The target is a BrnT family toxin from Hyphomicrobium.

Target sequence: MGPAKAATNVVRHGVTFERAKDVFVDQKAIEALDESSSDEERWRILGRSSAGILMVVYTERRGRIRIISARMADKRERKTYLEQE

Starting antibody Fv, with heavy (HC) and light (LC) chains each numbered sequentially: VH: DVQLQESGPSLVKPSQTLSLTCSVTGDSVTSDAWSWIRKFPGNRLEYMGYVTGSGSAYYNPSLKSRISITRDTSKNQYYLDLNSVTTEDTATYYCANAALRYWGQGTLVTVSA VL: DIVLTQSPATLSVTPGNSVSLSCRASQSVDFFLHWYQQKSHESPRLLIKYARVLMSGIPSRFRGRGRGTRFRLSINSVETEDFGMYFCQQKLSRNWTFGGGTKLEIK

Folding the sequences together gives this model.
């Protein structure tokens, strides 16, 4: 993945952009389409990183991935991730 | 454990509307977006479109004038309607989530006079 | 639309030998290229996401690589259960597209 462009990557609860990218290599990450508009889809990825289990929201724009937000998973999200088999 | 199952007719006459249902269990239809994909004779796959949990839809431009994808949150189902079918619409139709991780078994629909 | 060209169309192999399947995109899809296996009478199965990430439960003899426009799926020491169709798919840009497939068959 190249450097993220345009949209501000929001650092939340100690999560950096570099750690947010870890979710894309997680074999067990849970992905869902969060919402779409006429111009883009927004995806949620719940996955493991070096900082713990993260919820990352991203979109595609102009052929590039843009991370919109990243945060630590909450208790329910963490349970969902850990209980998948 | 998410499971999807297609249902609907296996034979449709030309010019009619092909209507299929996908039943979703193990997840709410509102928590993801849900896709229709078809496989033609000769093993070509075509992504047809999706509907989101809120009811917004995206359609493959090649189908846009003929396709509708909708959902019913109370039944936990989503639907494909493909209008004005021809024999070229003969295919196996699959439902799947947006990430294409969970797939139904597929249903063969033949368009024939 | 982004066209994905898979080659070869058919690949005949004796079990135990290794193979490599190609997928080429008409424009960059970065790492947003996914691989599916479809055996006879089954639904497609996601094997590899994001070009190189093996899905849980997929044997380690499968390996994906590539980024941008050129991608490969390799299978070390093909087993009899590996025969079937293999498709690449991009989900970076609308309209999401599949390659034409490679049929892996017994020699």
């Amino acid at each position: 993945m190249g450097p993220a462009k345009a949209a501000t990557n929001v650092v939340r609860h100690g999560v950096t952009f570099e750690r947010a990218k870890d979710v894309f290599v997680d074999q067990k990450a849970i992905e869902a389409l969060d919402e779409s508009s006429s111009d883009e889809e927004r995806w949620r990825i719940l996955g493991r990183s070096s900082a713990g289990i993260l919820m990352v929201v991203y979109t595609e724009r102009r052929g590039r991935i843009r991370i919109i937000s990243a945060r630590m998973a909450d208790k329910r999200e963490r349970k969902t991730y850990l209980e998948q088999e | 454990d998410v499971q999807l199952q297609e249902s609907g007719p296996s034979l449709v006459k030309p010019s009619q509307t092909l209507s299929l249902t996908c039943s979703v269990t193990g997840d709410s239809v509102t928590s993801d977006a849900w896709s229709w994909i078809r496989k033609f004779p000769g093993n070509r796959l075509e992504y047809m479109g999706y509907v989101t949990g809120s009811g917004s839809a995206y359609y493959n431009p090649s189908l846009k004038s003929r396709i509708s994808i909708t959902r019913d949150t109370s039944k936990n189902q989503y639907y494909l309607d493909l209008n004005s079918v021809t024999t070229e619409d003969t295919a196996t139709y699959y439902c799947a989530n947006a990430a294409l991780r969970y797939w139904g078994q597929g249903t063969l629909v033949t368009v024939s006079a | 639309d982004i066209v994905l060209t898979q080659s070869p169309a058919t690949l005949s192999v004796t079990p135990g030998n290794s193979v490599s399947l190609s997928c080429r995109a008409s424009q960059s899809v970065d790492f947003f290229l996914h691989w599916y296996q479809q055996k006879s009478h089954e639904s497609p199965r996601l094997l590899i996401k994001y070009a190189r990430v093996l899905m849980s439960g997929i044997p380690s003899r499968f390996r994906g690589r590539g980024r941008g426009t050129r991608f490969r799926l390799s299978i070390n020491s093909v087993e009899t259960e590996d025969f079937g169709m293999y498709f690449c798919q991009q989900k970076l840009s609308r309209n999401w597209t599949f390659g034409g497939g490679t049929k892996l068959e017994i020699k």

Nothing here is measured: the structures are predicted, and every verdict on binding is inferred from them.

Lysine in place of HC Ser54, in CDR-H2, is predicted to be beneficial. The serine hydrogen-bonds to target Glu35, whereas the lysine makes no steady contact, so direct contacts don't explain the gain. A positive charge may simply suit this acidic loop. This design becomes the incumbent.

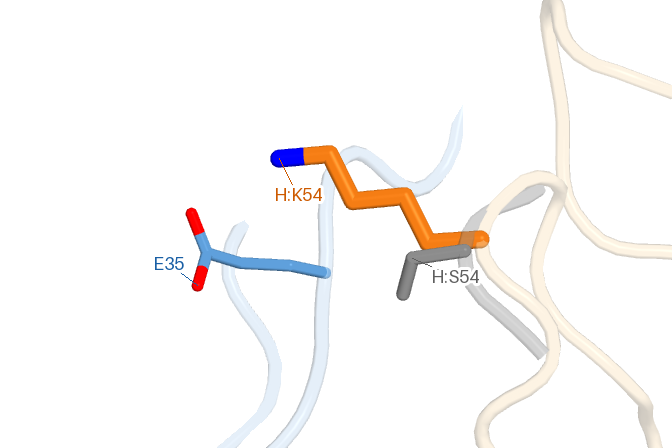
Lysine in place of HC Ser54 near target Glu35, with the old side chain gray, the new one orange and target residues blue. Each close-up shows one of several predicted models, with close polar atoms joined by dashes; the text follows the consensus of the predictions, so the two can differ.

Leucine in place of LC Phe32, in CDR-L1, is predicted to be neutral. The ring lies against target Phe24, Tyr58 and Ile65, and the smaller leucine reaches only Ile65. The salt bridge to target Glu31 passes from LC Lys49 to LC Lys91, and LC Trp96 comes off target Glu41. These changes may roughly cancel, and the phenylalanine stays.

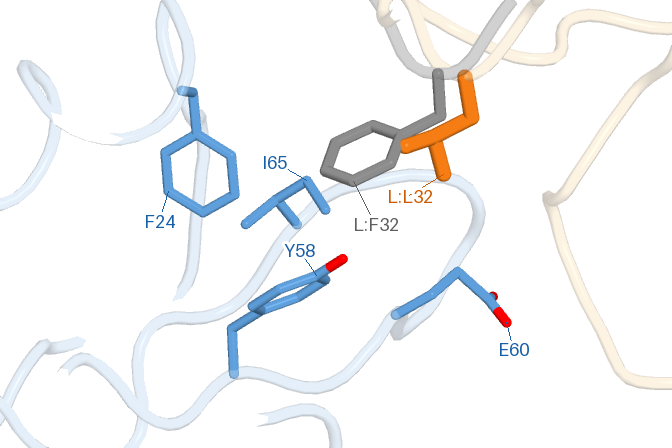
Leucine in place of LC Phe32, with target Phe24, Tyr58, Glu60 and Ile65.

Glutamate in place of HC Ser31, in CDR-H1, leaves the score about level and is not kept. This position hydrogen-bonds to target Arg44 through its backbone, which either residue can do. Despite the opposite charges, no salt bridge forms.

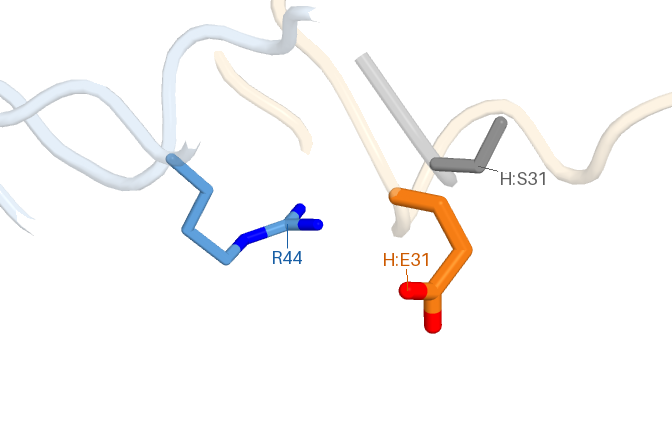
Glutamate in place of HC Ser31, beside target Arg44.

With aspartate in place of LC Tyr50, in CDR-L2, the design is far less likely to bind, by the model. The tyrosine rests against target Phe24 and Glu31 and hydrogen-bonds to Glu31 and Tyr58, while the mutant cannot be placed on the target with confidence. Losing the ring and its hydroxyl is the likely cause, perhaps compounded by a negative charge near Glu31.

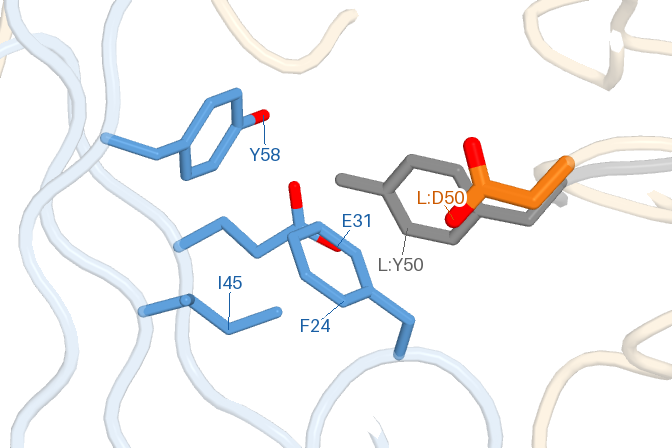
Aspartate in place of LC Tyr50, overlaid on the incumbent's pose, with target Phe24, Glu31, Ile45 and Tyr58.

Asparagine in place of LC Val53, also in CDR-L2, is expected to hurt badly. Like the valine, it lies against target Val25 and Gln27, and it adds hydrogen bonds to the target backbone from Phe24 through Gln27. However, LC Lys49 and LC Arg94 lose their bonds to the backbone of target Asp26 and Ser38, respectively. The new bonds may not repay the cost of stripping water from an amide where a nonpolar group fits.

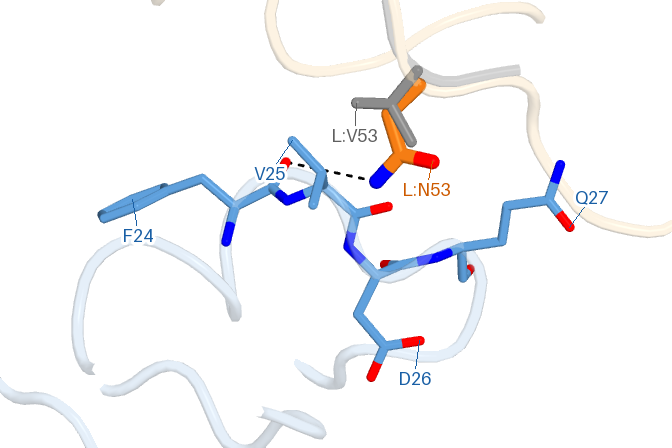
Asparagine in place of LC Val53, with target Phe24, Val25, Asp26 and Gln27.

A design with asparagine in place of HC Ala33, in CDR-H1, underperforms severely in silico. The alanine's methyl group sits against target Leu33, and after the mutation the model finds no reliable binding arrangement. A larger, polar side chain probably fits poorly against that leucine.

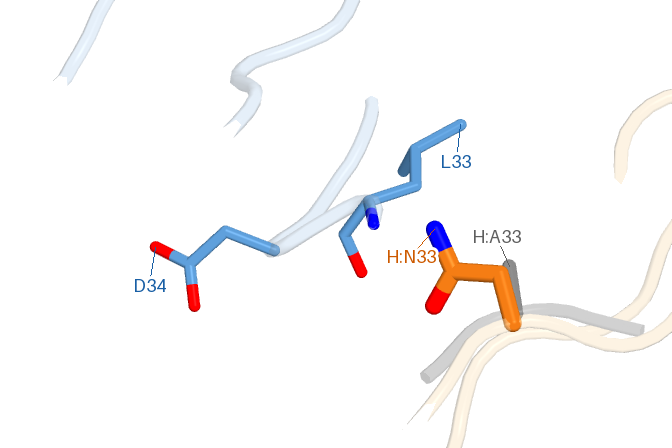
Asparagine in place of HC Ala33, overlaid on the incumbent's pose, with target Leu33 and Asp34.

Asparagine in place of LC Arg94, in CDR-L3, is predicted to be strongly deleterious. The arginine lies along target Glu41, forms a salt bridge with it and hydrogen-bonds to the backbone of target Ser37 and Ser38. Asparagine holds on to none of this, presumably because it lacks both the reach and the charge.

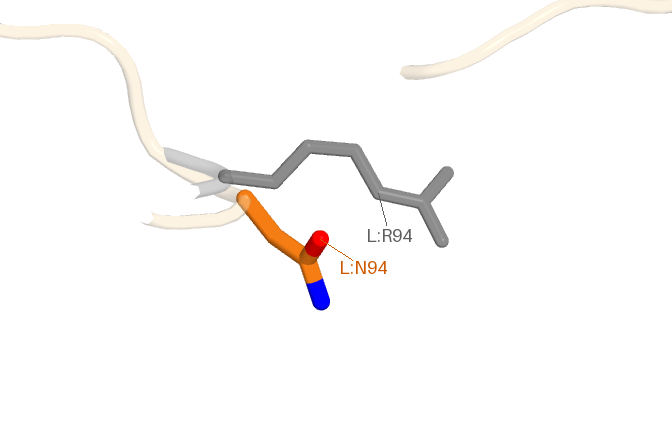
Asparagine in place of LC Arg94, with the earlier binder overlaid on the new pose and no target residue close enough to draw.

Tyrosine in place of HC Ser31 is expected neither to help nor to hurt. The backbone bond to target Arg44 survives and the ring finds no partner, while LC Trp96 loses contact with target Glu41. As with glutamate, the side chain seems to matter little, and the serine stays.

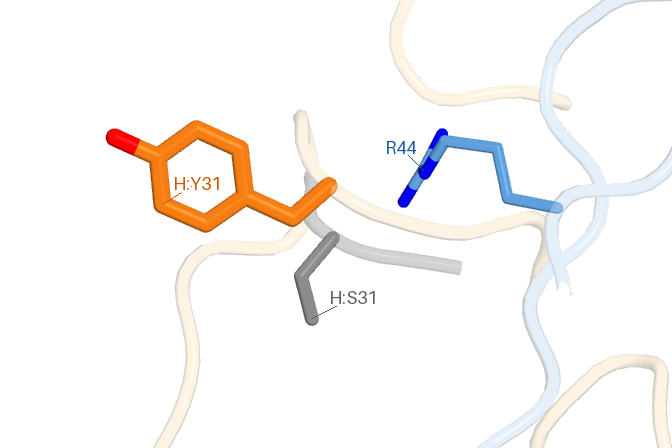
Tyrosine in place of HC Ser31, beside target Arg44.

Leucine in place of LC Ser93, in CDR-L3, is far inferior by the score. Both residues only graze target Glu60, so their own contacts don't account for the drop. The neighboring LC Arg94 does lose its bond to the backbone of target Ser38, which may mean that the leucine disturbs the loop.

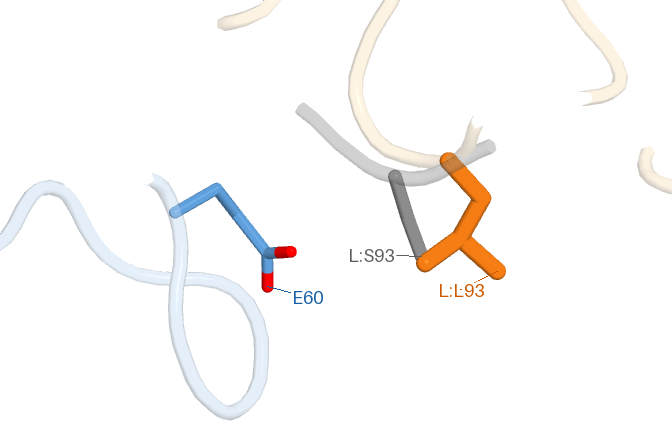
Leucine in place of LC Ser93, near target Glu60.

Proline in place of LC Tyr50 makes binding much less likely, by the model. The tyrosine's contacts with target Phe24, Glu31 and Tyr58 give way to an uncertain placement of the whole antibody. Proline may strain the loop, but since aspartate fares as poorly, the missing tyrosine is the simpler explanation.

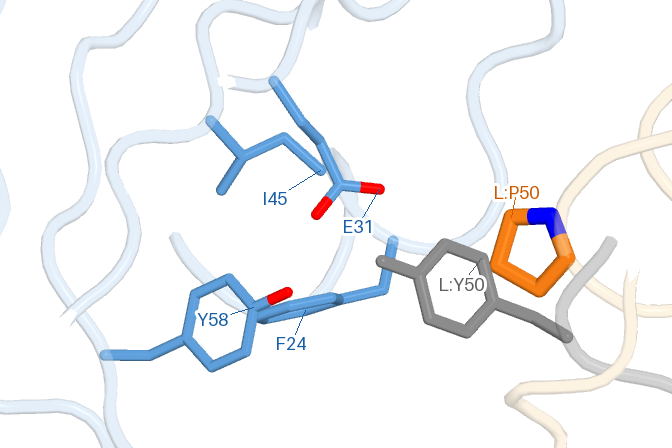
Proline in place of LC Tyr50, with target Phe24, Glu31, Ile45 and Tyr58.

Histidine in place of HC Ser56, in CDR-H2, performs on a par with the incumbent in silico and is not adopted. The serine just brushes target Ser36, and the histidine brushes Glu35 as well. Contacts this light at the rim apparently add little.

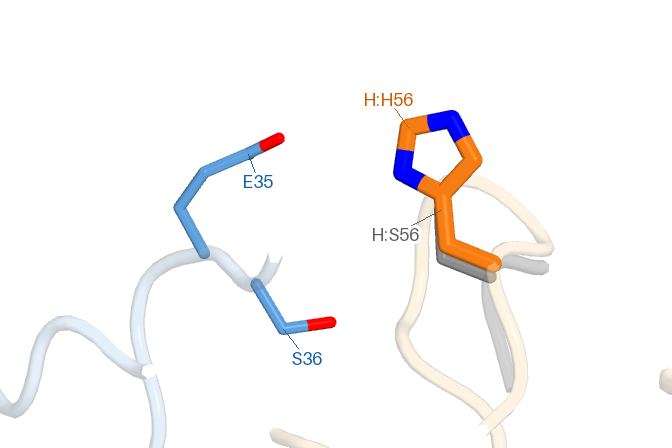
Histidine in place of HC Ser56, near target Glu35 and Ser36.

For leucine in place of LC Phe31, in CDR-L1, the prediction is neutral. The ring's contact with target Phe24 disappears and leucine makes no lasting one of its own. Possibly in compensation, LC Ser56 settles against target Gln27, while LC Arg94 trades its bond to the target Ser38 backbone for one to Ser36. The incumbent is unchanged.

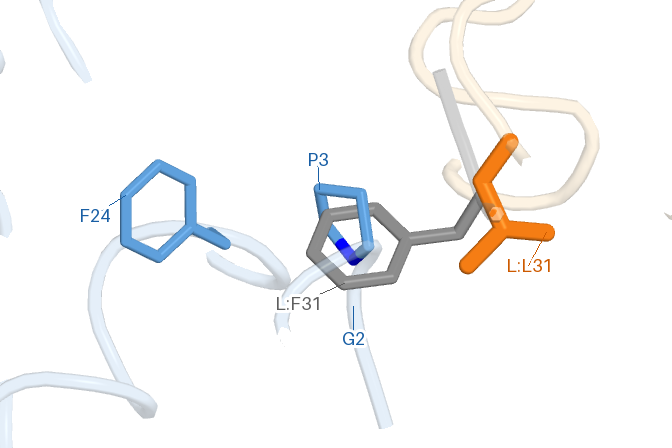
Leucine in place of LC Phe31, with target Gly2, Pro3 and Phe24.

Serine in place of HC Thr52, in CDR-H2, is inferior by the score. The threonine hardly reaches target Ser36, whereas the serine hydrogen-bonds to target Glu35. Meanwhile HC Tyr50 loses its bond to target Ser36, so the threonine's methyl group may help hold the local geometry.

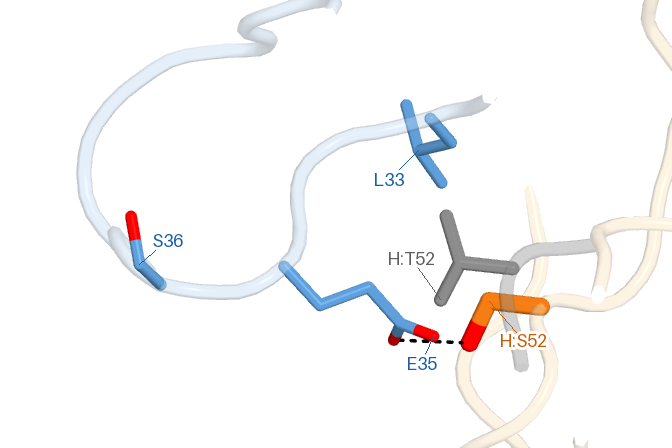
Serine in place of HC Thr52, with target Leu33, Glu35 and Ser36.

Lysine in place of LC Trp96, in CDR-L3, outperforms the incumbent in silico. The tryptophan leans on target Glu41 and Trp43, while the lysine forms a salt bridge with Glu41. LC Lys91 takes over the bridge to target Glu31 from LC Lys49, and LC Arg94 gains a bond to target Ser36. HC Ala98 loses its packing on target Leu33, as does LC Tyr50 on target Glu31. Charge pairing seems worth more here than aromatic bulk, and the new incumbent carries both HC Lys54 and LC Lys96.

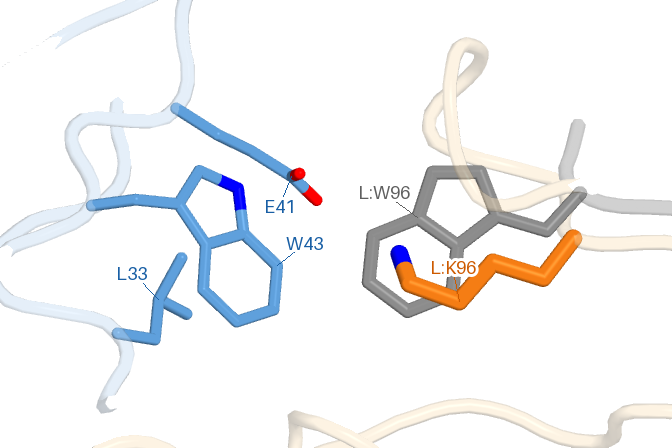
Lysine in place of LC Trp96, with target Leu33, Glu41 and Trp43.

Arginine in place of HC Ala99, in CDR-H3, is predicted to be highly deleterious. The alanine makes only glancing contact with target Glu31 and Trp43, whereas the arginine forms a salt bridge with Glu31, lies against Trp43 and hydrogen-bonds to Tyr58. HC Lys54 and LC Lys49 also gain contacts. Yet HC Ser31 lets go of target Arg44, and HC Asp32 of target Ala32 and the Leu33 backbone. The bulky side chain may be pushing CDR-H1 off the target.

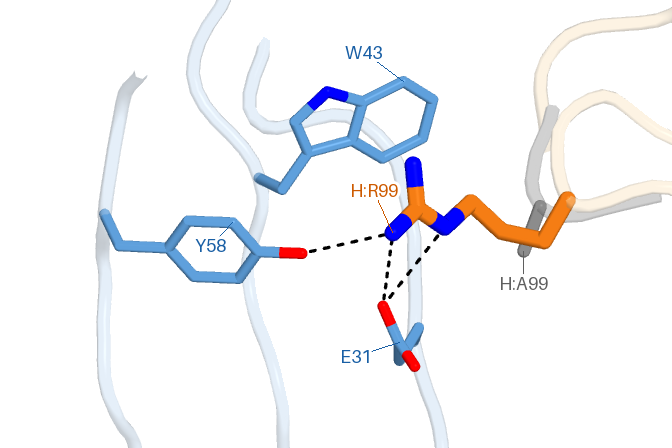
Arginine in place of HC Ala99, with target Glu31, Trp43 and Tyr58.

Leucine in place of LC Phe32, now alongside LC Lys96, is expected to help. The phenylalanine contacts target Tyr58 and Ile65, and leucine again keeps only Ile65. This time LC Phe31 also reaches target Ile65, and LC Lys91 hydrogen-bonds to target Tyr58, perhaps using space the ring has vacated. The same mutation was neutral with LC Trp96, so its value appears to depend on its neighbors. It joins the incumbent.

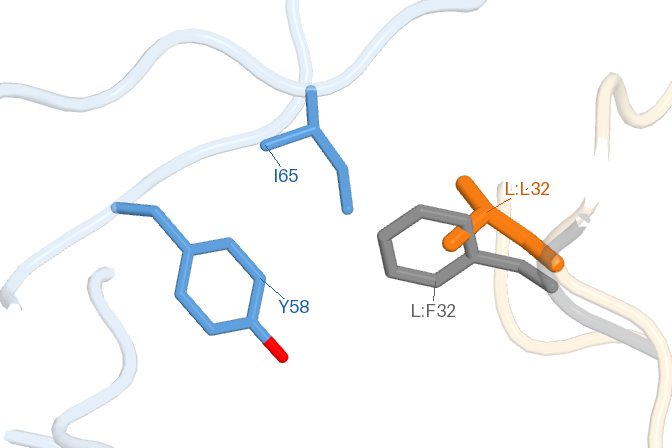
Leucine in place of LC Phe32, with target Tyr58 and Ile65.

Threonine in place of HC Tyr50, in CDR-H2, is about equal by the score and is not kept. The tyrosine covers target Leu33 and Glu41 and hydrogen-bonds to Glu41, while threonine makes no stable contact. HC Ser31 and HC Asp32 also lose their hold, but HC Thr52 and HC Lys54 gain bonds to target Glu35, which may offset the losses.

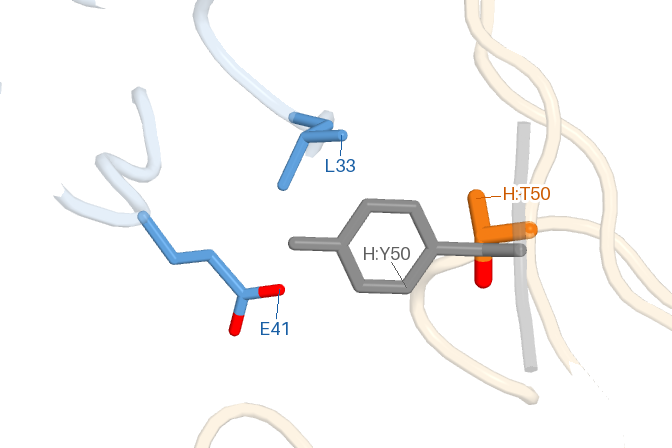
Threonine in place of HC Tyr50, with target Leu33 and Glu41.

The best design overall has lysine in place of HC Ser54, lysine in place of LC Trp96 and leucine in place of LC Phe32. It is far superior to the start by the score, and its interface is predicted with confidence.

Its sequence: VH: DVQLQESGPSLVKPSQTLSLTCSVTGDSVTSDAWSWIRKFPGNRLEYMGYVTGKGSAYYNPSLKSRISITRDTSKNQYYLDLNSVTTEDTATYYCANAALRYWGQGTLVTVSA VL: DIVLTQSPATLSVTPGNSVSLSCRASQSVDFLLHWYQQKSHESPRLLIKYARVLMSGIPSRFRGRGRGTRFRLSINSVETEDFGMYFCQQKLSRNKTFGGGTKLEIK

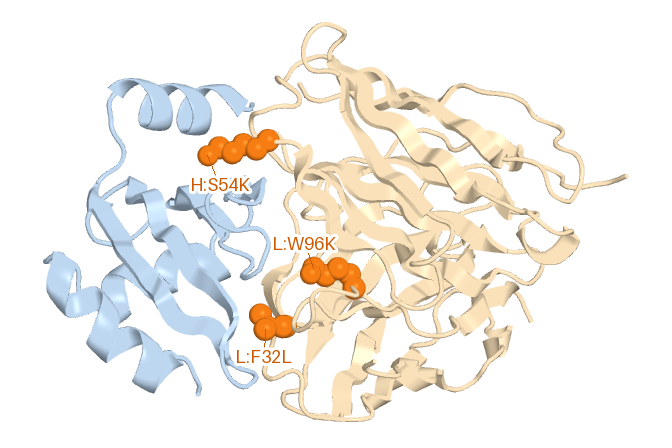
The final complex, with the target pale blue, the binder pale orange and the mutated side chains as orange spheres.

For this target, the predictions favor long, positive side chains facing the acidic residues: LC Arg94 and LC Lys96 at target Glu41, LC Lys91 at target Glu31, and HC Lys54 by target Glu35. They also favor tyrosine at LC position 50, packing on target Phe24 and bonding to Glu31 and Tyr58. The hydrophobic contacts suit modest nonpolar residues, with HC Ala33 on target Leu33, LC Val53 on target Val25 and, given LC Lys96, LC Leu32 on target Ile65. HC positions 31, 50 and 56 and LC position 31 tolerate the mutations tried.

The model disfavors asparagine at HC Ala33, LC Val53 or LC Arg94, bulky replacements for HC Ala99 or LC Ser93, trimming HC Thr52 to serine, and giving up LC Tyr50. A new hydrogen bond or salt bridge is no guarantee of better predicted binding, so check what the rest of the interface loses to make room for it.